Engineer: The target is a putative bacterial pterin-4-alpha-carbinolamine dehydratase.

Target sequence: MKRLSERAFEKLNNASKALKNNEVLEYLHQLDNWIIAKEGETSQLHKSYKFKNFIEALEFTNRIGAIAEEYNHHPAILTEWGKVEVRWWTHSVGGLHLNDFIMAEKSDGLLR

Starting nanobody, numbered sequentially along the chain: EVQLVESGGGLVQAGGSLRLSCVASGITERALIMAWYRQPPGNERDWVATIFEDDTHAADSVKGRFTVSRDNAKNTLYLQMNSLEPEDTATYYCWDQQRRIWGQGTLVTVSS

Computed backbone of the complex, before any changes:
């Protein structure tokens, strides 16, 4: 199975569909400390990042924003003093797509 | 304040069976993904089996011998272990993926 770092971001079309549970589990095992959470009926990838203060949290938020614009795929971001929560999902499939896992891995990469 | 408590471990002869339980307390919503891990003496914690909604997956080393299941009414996760072998000796841990919490573990010792 290919690693997430070797996968290319996919263009979505009418044939795109949400991942099956076994696919979700396989990609989830490749991520560091991400969880699956539901918002209503929609499954989302979620991670909470800790920082020393608000300015560092805001800087990370802006870095997430930059990759979201680069790939035209946008997360929910909650920024608090010392904490940033990030949620990725794909609205057009109503759940999780490979792209969400790719963006999760790229999000972690912003700290390296 | 969710807590996971494993039980059902003990000493069993090779070829025997054992059923582990993991009771979740303090929950208002059941976890989407739960898993069993095990830590053999002097080794790292290894994945054993996962339940994701109604889908189950098991490590190759235990496939066909171990079955994960759960009873939502009792907030309990089970691991049915059959055809036990000495290499199955380990402390078995319950894991709640969404909340990222572990149980305290229950020791299984398989004698030859």
């Amino acid at each position: 199975m290919k690693r997430l770092s070797e996968r290319a971001f996919e263009k979505l079309n009418n044939a795109s569909k949400a991942l099956k549970n076994n696919e979700v589990l396989e990609y989830l095992h490749q991520l560091d400390n991400w969880i699956i959470a539901k918002e209503g009926e929609t499954s989302q990838l979620h991670k909470s990042y800790k920082f020393k203060n608000f300015i560092e949290a805001l800087e990370f938020t802006n870095r997430i924003g930059a990759i979201a614009e680069e790939y035209n795929h946008h997360p929910a971001i909650l920024t608090e003093w010392g904490k940033v929560e990030v949620r990725w999902w794909t609205h057009s499939v109503g759940g999780l797509h490979l792209n969400d896992f790719i963006m999760a891995e790229k999000s972690d990469g912003l700290l390296r | 304040e969710v807590q996971l408590v494993e039980s059902g471990g003990g000493l069993v002869q090779a070829g025997g069976s054992l059923r582990l339980s993991c009771v979740a307390s303090g929950i208002t919503e059941r976890a989407l993904i739960m898993a069993w891990y095990r830590q053999p003496p002097g080794n790292e914690r290894d994945w054993v089996a996962t339940i994701f909604e109604d889908d189950t997956h098991a490590a190759d080393s235990v496939k066909g011998r171990f079955t994960v299941s759960r009873d939502n009414a009792k907030n309990t996760l089970y691991l049915q272990m059959n055809s036990l072998e000495p290499e199955d000796t380990a402390t078995y841990y319950c894991w709640d993926q969404q909340r990222r919490i572990w149980g305290q573990g229950t020791l299984v010792t398989v004698s030859s």

Analyst: All structures and effects on binding here are computed predictions, plausible estimates rather than measurements.

Engineer: The first step makes I33G, E53F and R100K in the binder. How does that rank against the starting design?

Analyst: Far below it in predicted binding. Originally, I33 in CDR1 packs against target L25 and I36, E53 in CDR2 hydrogen-bonds to target N21 and forms a salt bridge with K38, and R100 in CDR3 hydrogen-bonds to target N33. The variant has no reliable pose. Losing both a hydrophobic side chain and a charge pair could be costly, but no single edit can be blamed.

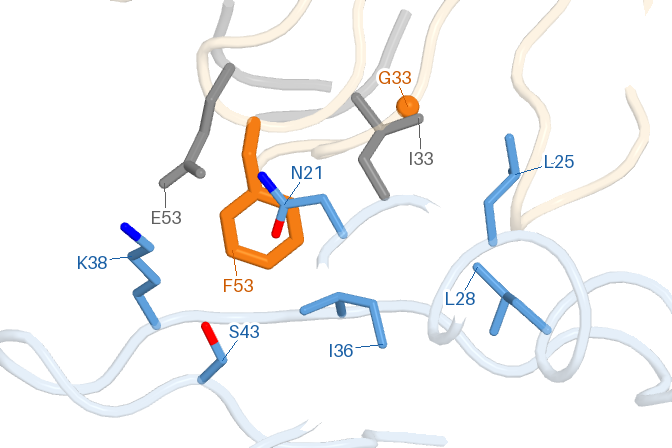
Binder edits E53F and I33G near target N21, L25, I36 and K38, with old side chains gray, new ones orange and target residues blue. In every panel, a dashed line is a polar contact in that particular model; the text follows the consensus of the predictions, so the two can differ.

Engineer: Back on the starting design, how would you characterise D55L, H57L and R100K?

Analyst: Predicted binding is impaired. In CDR2, D55 hydrogen-bonds to target N21, and H57 rests on target N22 and L25. Leucine side chains cannot hydrogen-bond, and lysine lacks arginine's broad polar tip. The variant cannot be placed confidently, so its contacts offer no explanation.

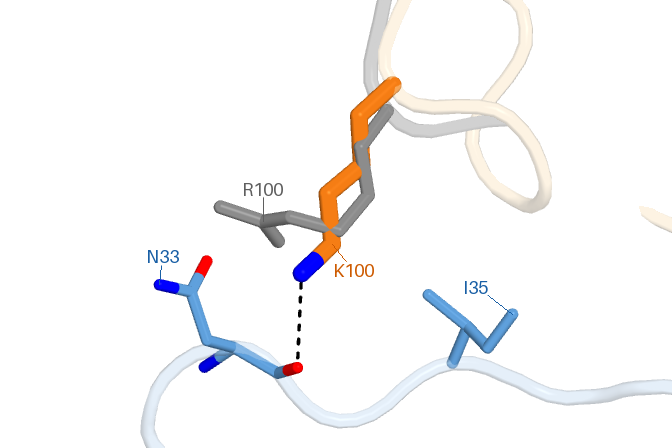
Binder edit R100K beside target N33 and I35.

Engineer: Is the binder improved by H57L with Q97H and Q98E?

Analyst: It appears so in the predictions, and this becomes the best design so far. L57 lies against target L25 and E26, a plausible home for a hydrophobic side chain. In CDR3, H97 keeps glutamine's packing on target L28 and I35 and its hydrogen bond to the I36 backbone, but loses the one to W34. Position 98 only grazes the target strand, before and after. The three edits share the credit.

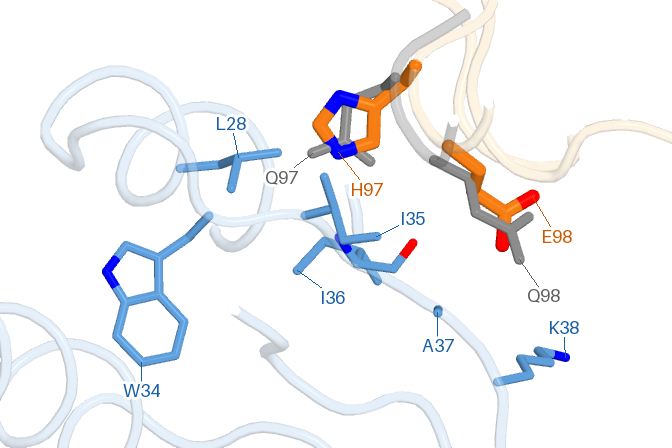
Binder edits Q97H and Q98E beside target L28 and W34 through K38.

Engineer: Would swapping that design for one with F52V, T56S and L57W improve our hit?

Analyst: No, a large predicted setback. Binder F52 covers target N21, V24 and L25 on a helix, L57 sits on the same helix, and T56 just brushes target N22. No dependable pose emerges after the edits. Valine may leave a gap, or tryptophan may crowd the helix, but these effects cannot be separated.

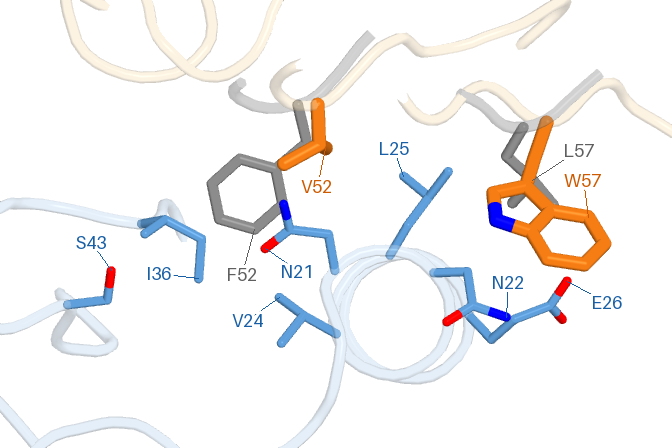
Binder edits L57W and F52V near target N21, V24, L25 and E26.

Engineer: What is the expected outcome of D54E?

Analyst: Probably unchanged binding, so we keep D54. Neither acid makes a persistent target contact from this CDR2 position, which may be why the extra length matters little. Elsewhere, binder R100 trades a hydrogen bond to target N33 for packing on I35.

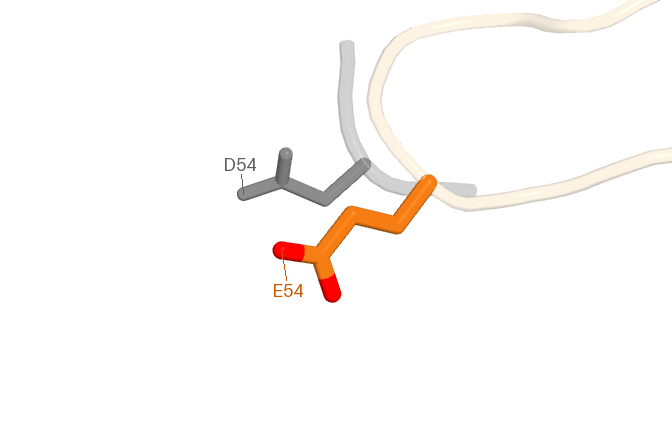
Binder edit D54E, with no target residue close enough to be drawn.

Engineer: Where does D55A rank against the best design so far?

Analyst: Above it in predicted binding, so A55 is carried forward. Alanine gives up aspartate's hydrogen bond to target N21 but nestles against N21 and N22, while binder D54 takes over bonding to N21. Binder L57 now reaches target H29, H97 shifts its backbone bond from target I36 to W34, and I33 leaves target L25. A small, uncharged side chain may let the loop settle better against the helix.

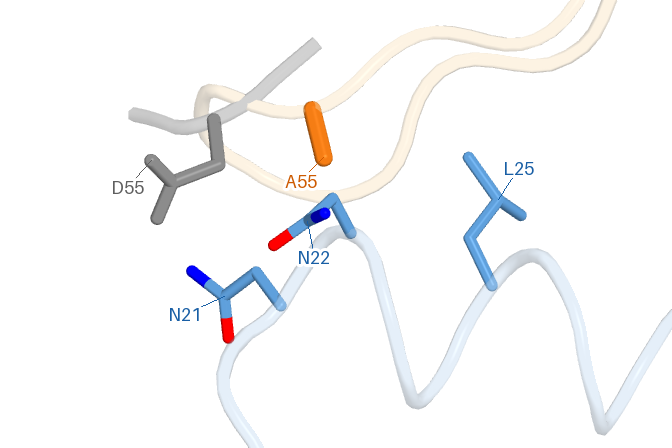
Binder edit D55A beside target N21, N22 and L25.

Engineer: How would you characterise E53Q together with L57F?

Analyst: Predicted binding is severely impaired. Q53 still hydrogen-bonds to target N21, and F57 touches target L25, E26 and H29 just as leucine does. The losses lie elsewhere: binder L32 leaves target I36, and the bonds from D54 to target N21 and from H97 to the W34 backbone disappear. Removing a charge while adding bulk may shift the whole fit.

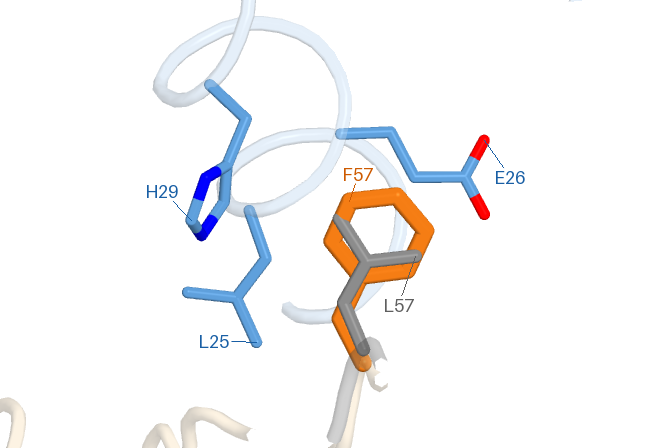
Binder edit L57F beside target L25, E26 and H29.

Engineer: Is the binder improved by L57I?

Analyst: It appears not; predicted binding worsens. Isoleucine keeps the contacts with target L25 and E26 but misses H29. It is the same size as leucine but branches closer to the backbone, so shape seems to matter as well as hydrophobicity.

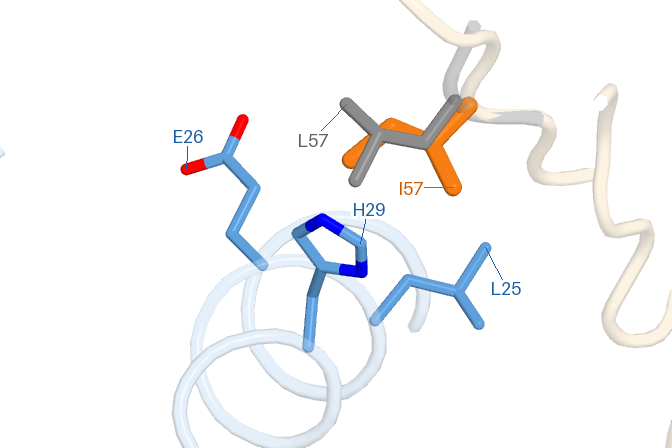
Binder edit L57I beside target L25, E26 and H29.

Engineer: Would switching to E98F give us a better hit?

Analyst: No, the prediction is a setback. Binder E98 lies against target I35, and phenylalanine keeps that contact while adding A37. The extra hydrophobic contact does not pay off, perhaps because this spot prefers a polar or charged side chain.

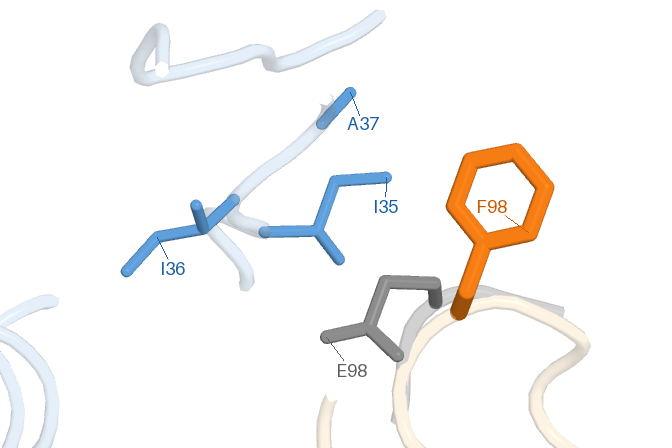
Binder edit E98F beside target I35, I36 and A37.

Engineer: What should we expect from E98M?

Analyst: Probably diminished binding. Methionine only skims target I35 and I36, whereas glutamate packs against I35. Binder H97 gains a bond to the target I36 backbone, but E53 loses its bond to target N21. Both uncharged replacements fall short, hinting that the charge at 98 helps, although E98 shows no salt bridge.

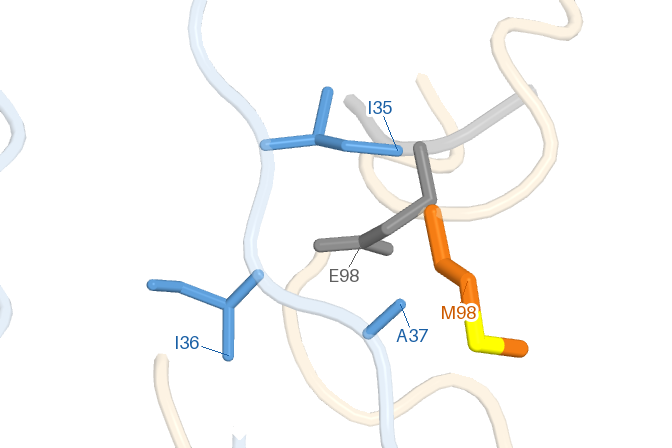
Binder edit E98M beside target I35, I36 and A37.

Engineer: How should L57A be ranked against the best design so far?

Analyst: Below it in predicted binding. Alanine still touches target L25 but no longer reaches E26 or H29. Unlike at binder position 55, a methyl group seems too small to cover the available helix surface.

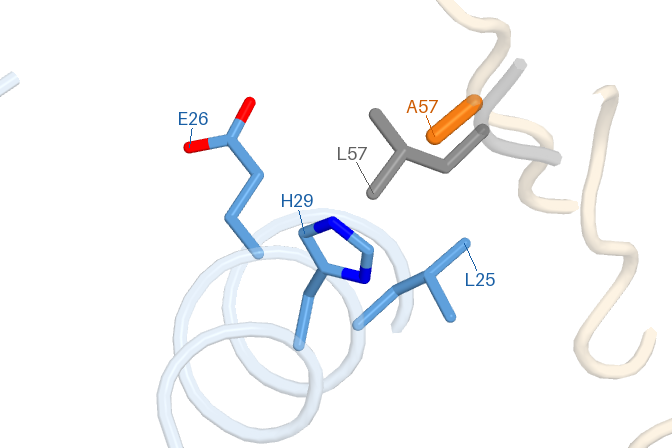
Binder edit L57A beside target L25, E26 and H29.

Engineer: How would you describe the outcome of L57F alone?

Analyst: Impaired binding is predicted. Phenylalanine meets the same target residues as leucine, L25, E26 and H29, so the contacts don't explain the drop. A flat ring may simply fit less well. The drop is smaller than with E53Q included, suggesting that edit carries its own cost.

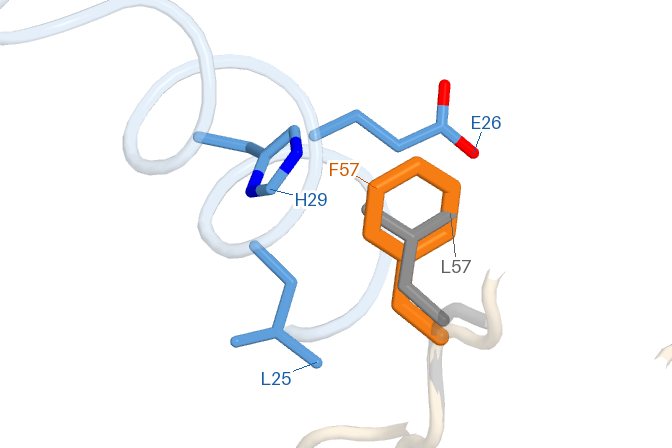
Binder edit L57F, made alone, beside target L25, E26 and H29.

Engineer: Does L32I improve the binder?

Analyst: It appears to, by prediction, and I32 joins the best design so far. In CDR1, leucine touches target I36 and K38, whereas isoleucine touches only I36. Binder E53 also loses its hydrogen bond to target N21. The contacts don't account for the gain, though isoleucine's branching might steady the loop.

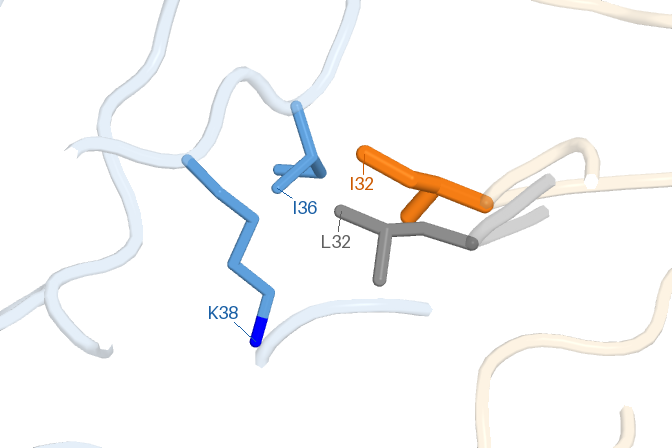
Binder edit L32I beside target I36 and K38.

Engineer: Would adopting T50L improve our hit?

Analyst: No, it is a large predicted setback. Binder T50, in CDR2, sits against target L25, and leucine keeps that contact while extending to H29. Since binder L57 already covers both, the larger side chain may crowd the helix. Threonine's hydroxyl is lost too, which could matter.

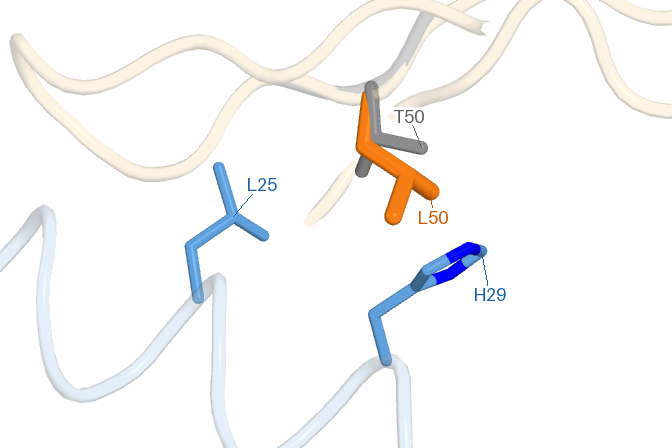
Binder edit T50L beside target L25 and H29.

Engineer: What is the expected outcome of E53S, D54S and E98D together?

Analyst: Probably much diminished binding. In the best design so far, E53 touches target N21 and forms a salt bridge with K38, D54 hydrogen-bonds to N21, and E98 rests on target I35. Afterwards, S53 and D98 barely reach the target and S54 has no lasting contact. The shorter side chains seem to weaken several contacts at once, and the serines remove two charges, so the individual costs are unknown.

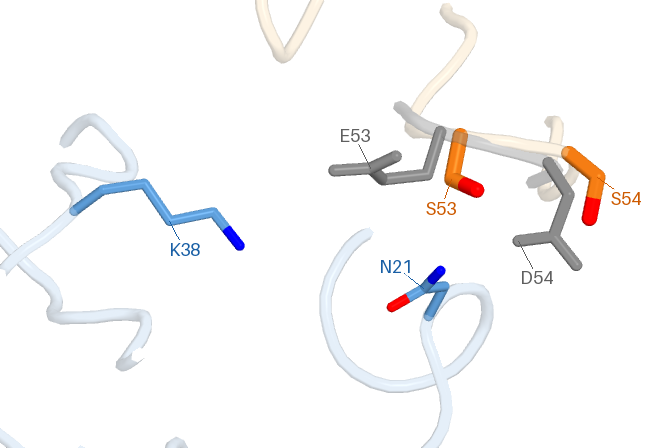
Binder edits E53S and D54S near target N21 and K38.

Engineer: Where does F52Y with A58S rank?

Analyst: Above the best design so far in predicted binding, so both edits are kept. Tyrosine preserves the ring's packing on target N21, V24 and L25, and neither residue at binder position 58 makes a steady contact. Binder E53 loses its salt bridge to target K38, and L57 leaves target E26. Neither new hydroxyl shows a hydrogen bond to the target, so the gain is unexplained and belongs to the pair.

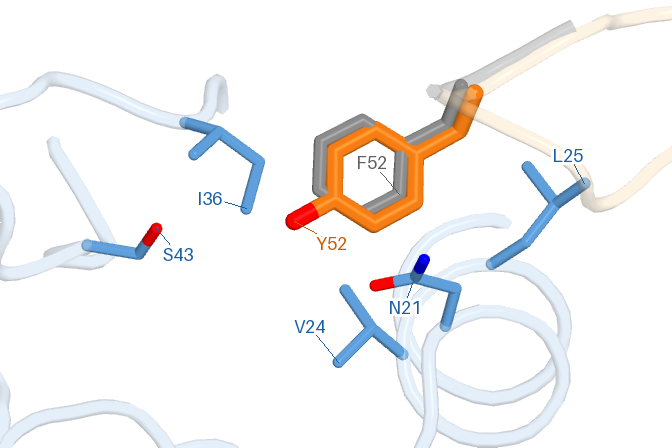
Binder edit F52Y near target N21, V24 and L25.

Engineer: How would you characterise E53D?

Analyst: Predicted binding is impaired. Binder E53 packs against target N21, while aspartate hydrogen-bonds to it. The charge is preserved and a bond gained, yet the design fares worse, so glutamate's length may matter as well as its charge.

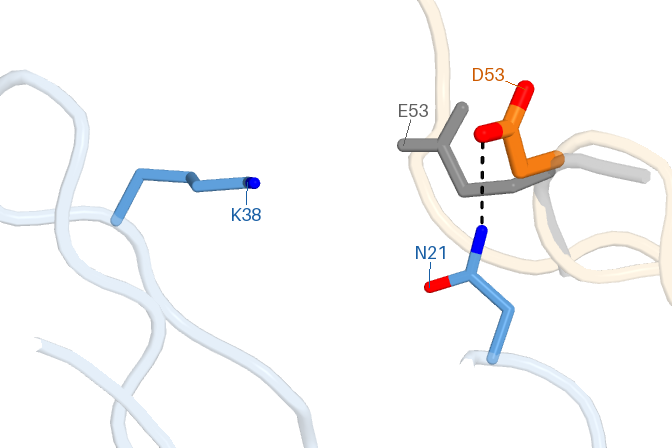
Binder edit E53D near target N21 and K38.

Engineer: Is the binder improved by L57Y with E98M?

Analyst: It appears not; predicted binding worsens sharply. Y57 adds target E26 to leucine's contacts with L25 and H29, while M98 moves from target I35 to K38. Binder T50 and H97 gain hydrogen bonds to target H29 and the I36 backbone. However, I32 leaves target I36, and the bonds from D54 to target N21 and from H97 to the W34 backbone vanish. This resembles the losses with E53Q and L57F, and suggests a shifted fit.

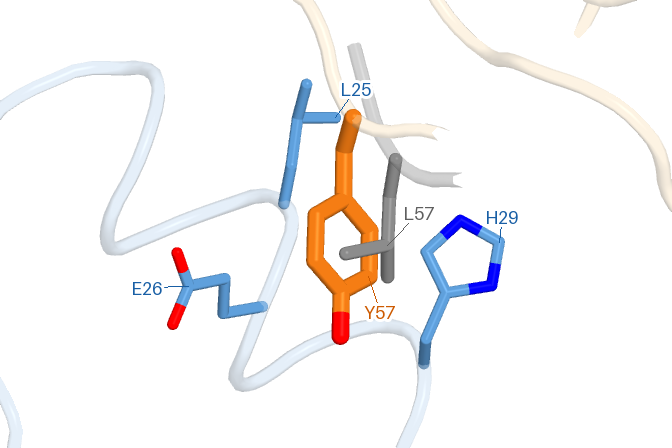
Binder edit L57Y beside target L25, E26 and H29.

Engineer: Which design comes out best overall?

Analyst: The one carrying L32I, F52Y, D55A, H57L, A58S, Q97H and Q98E. Its predicted binding is far better than the starting design's, and its modelled interface is confident.

Final sequence: EVQLVESGGGLVQAGGSLRLSCVASGITERAIIMAWYRQPPGNERDWVATIYEDATLSADSVKGRFTVSRDNAKNTLYLQMNSLEPEDTATYYCWDHERRIWGQGTLVTVSS

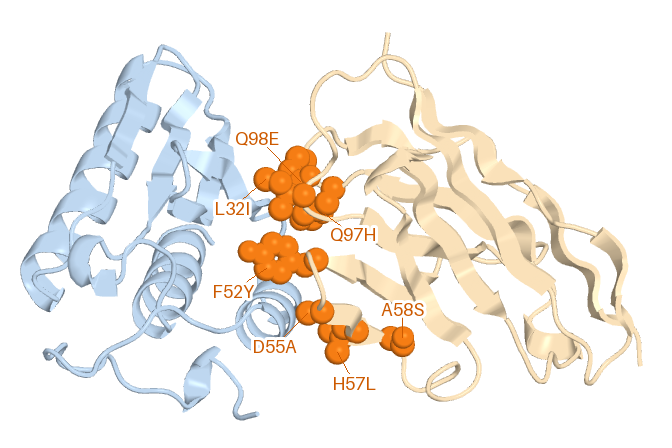
The whole final complex, with the target pale blue, the binder pale orange and side chains that differ from the start as orange spheres.

Engineer: What does this target want from a binder?

Analyst: The predictions favor close, well-sized packing on the target helix around L25. That means an aromatic ring at binder position 52 over target N21, V24 and L25, a compact threonine at 50, a small alanine at 55, and leucine at 57 spanning target L25 and H29. Binder I33 and framework W47 add contacts with target L28 and H29, while the acids E53 and D54 meet target N21.

Along the neighbouring target loop and strand, the favored design puts I32 against target I36, has H97 bonding to the W34 backbone, rests E98 on I35, and uses R100 to hydrogen-bond to N33. Some of these positions are never varied alone, so their requirements are less certain.

The predictions argue against leucine at binder position 50, smaller, beta-branched or aromatic replacements for L57, shortening E53, and hydrophobic replacements for E98. Extra contacts alone are a poor guide here, since several variants gain them and still lose predicted binding.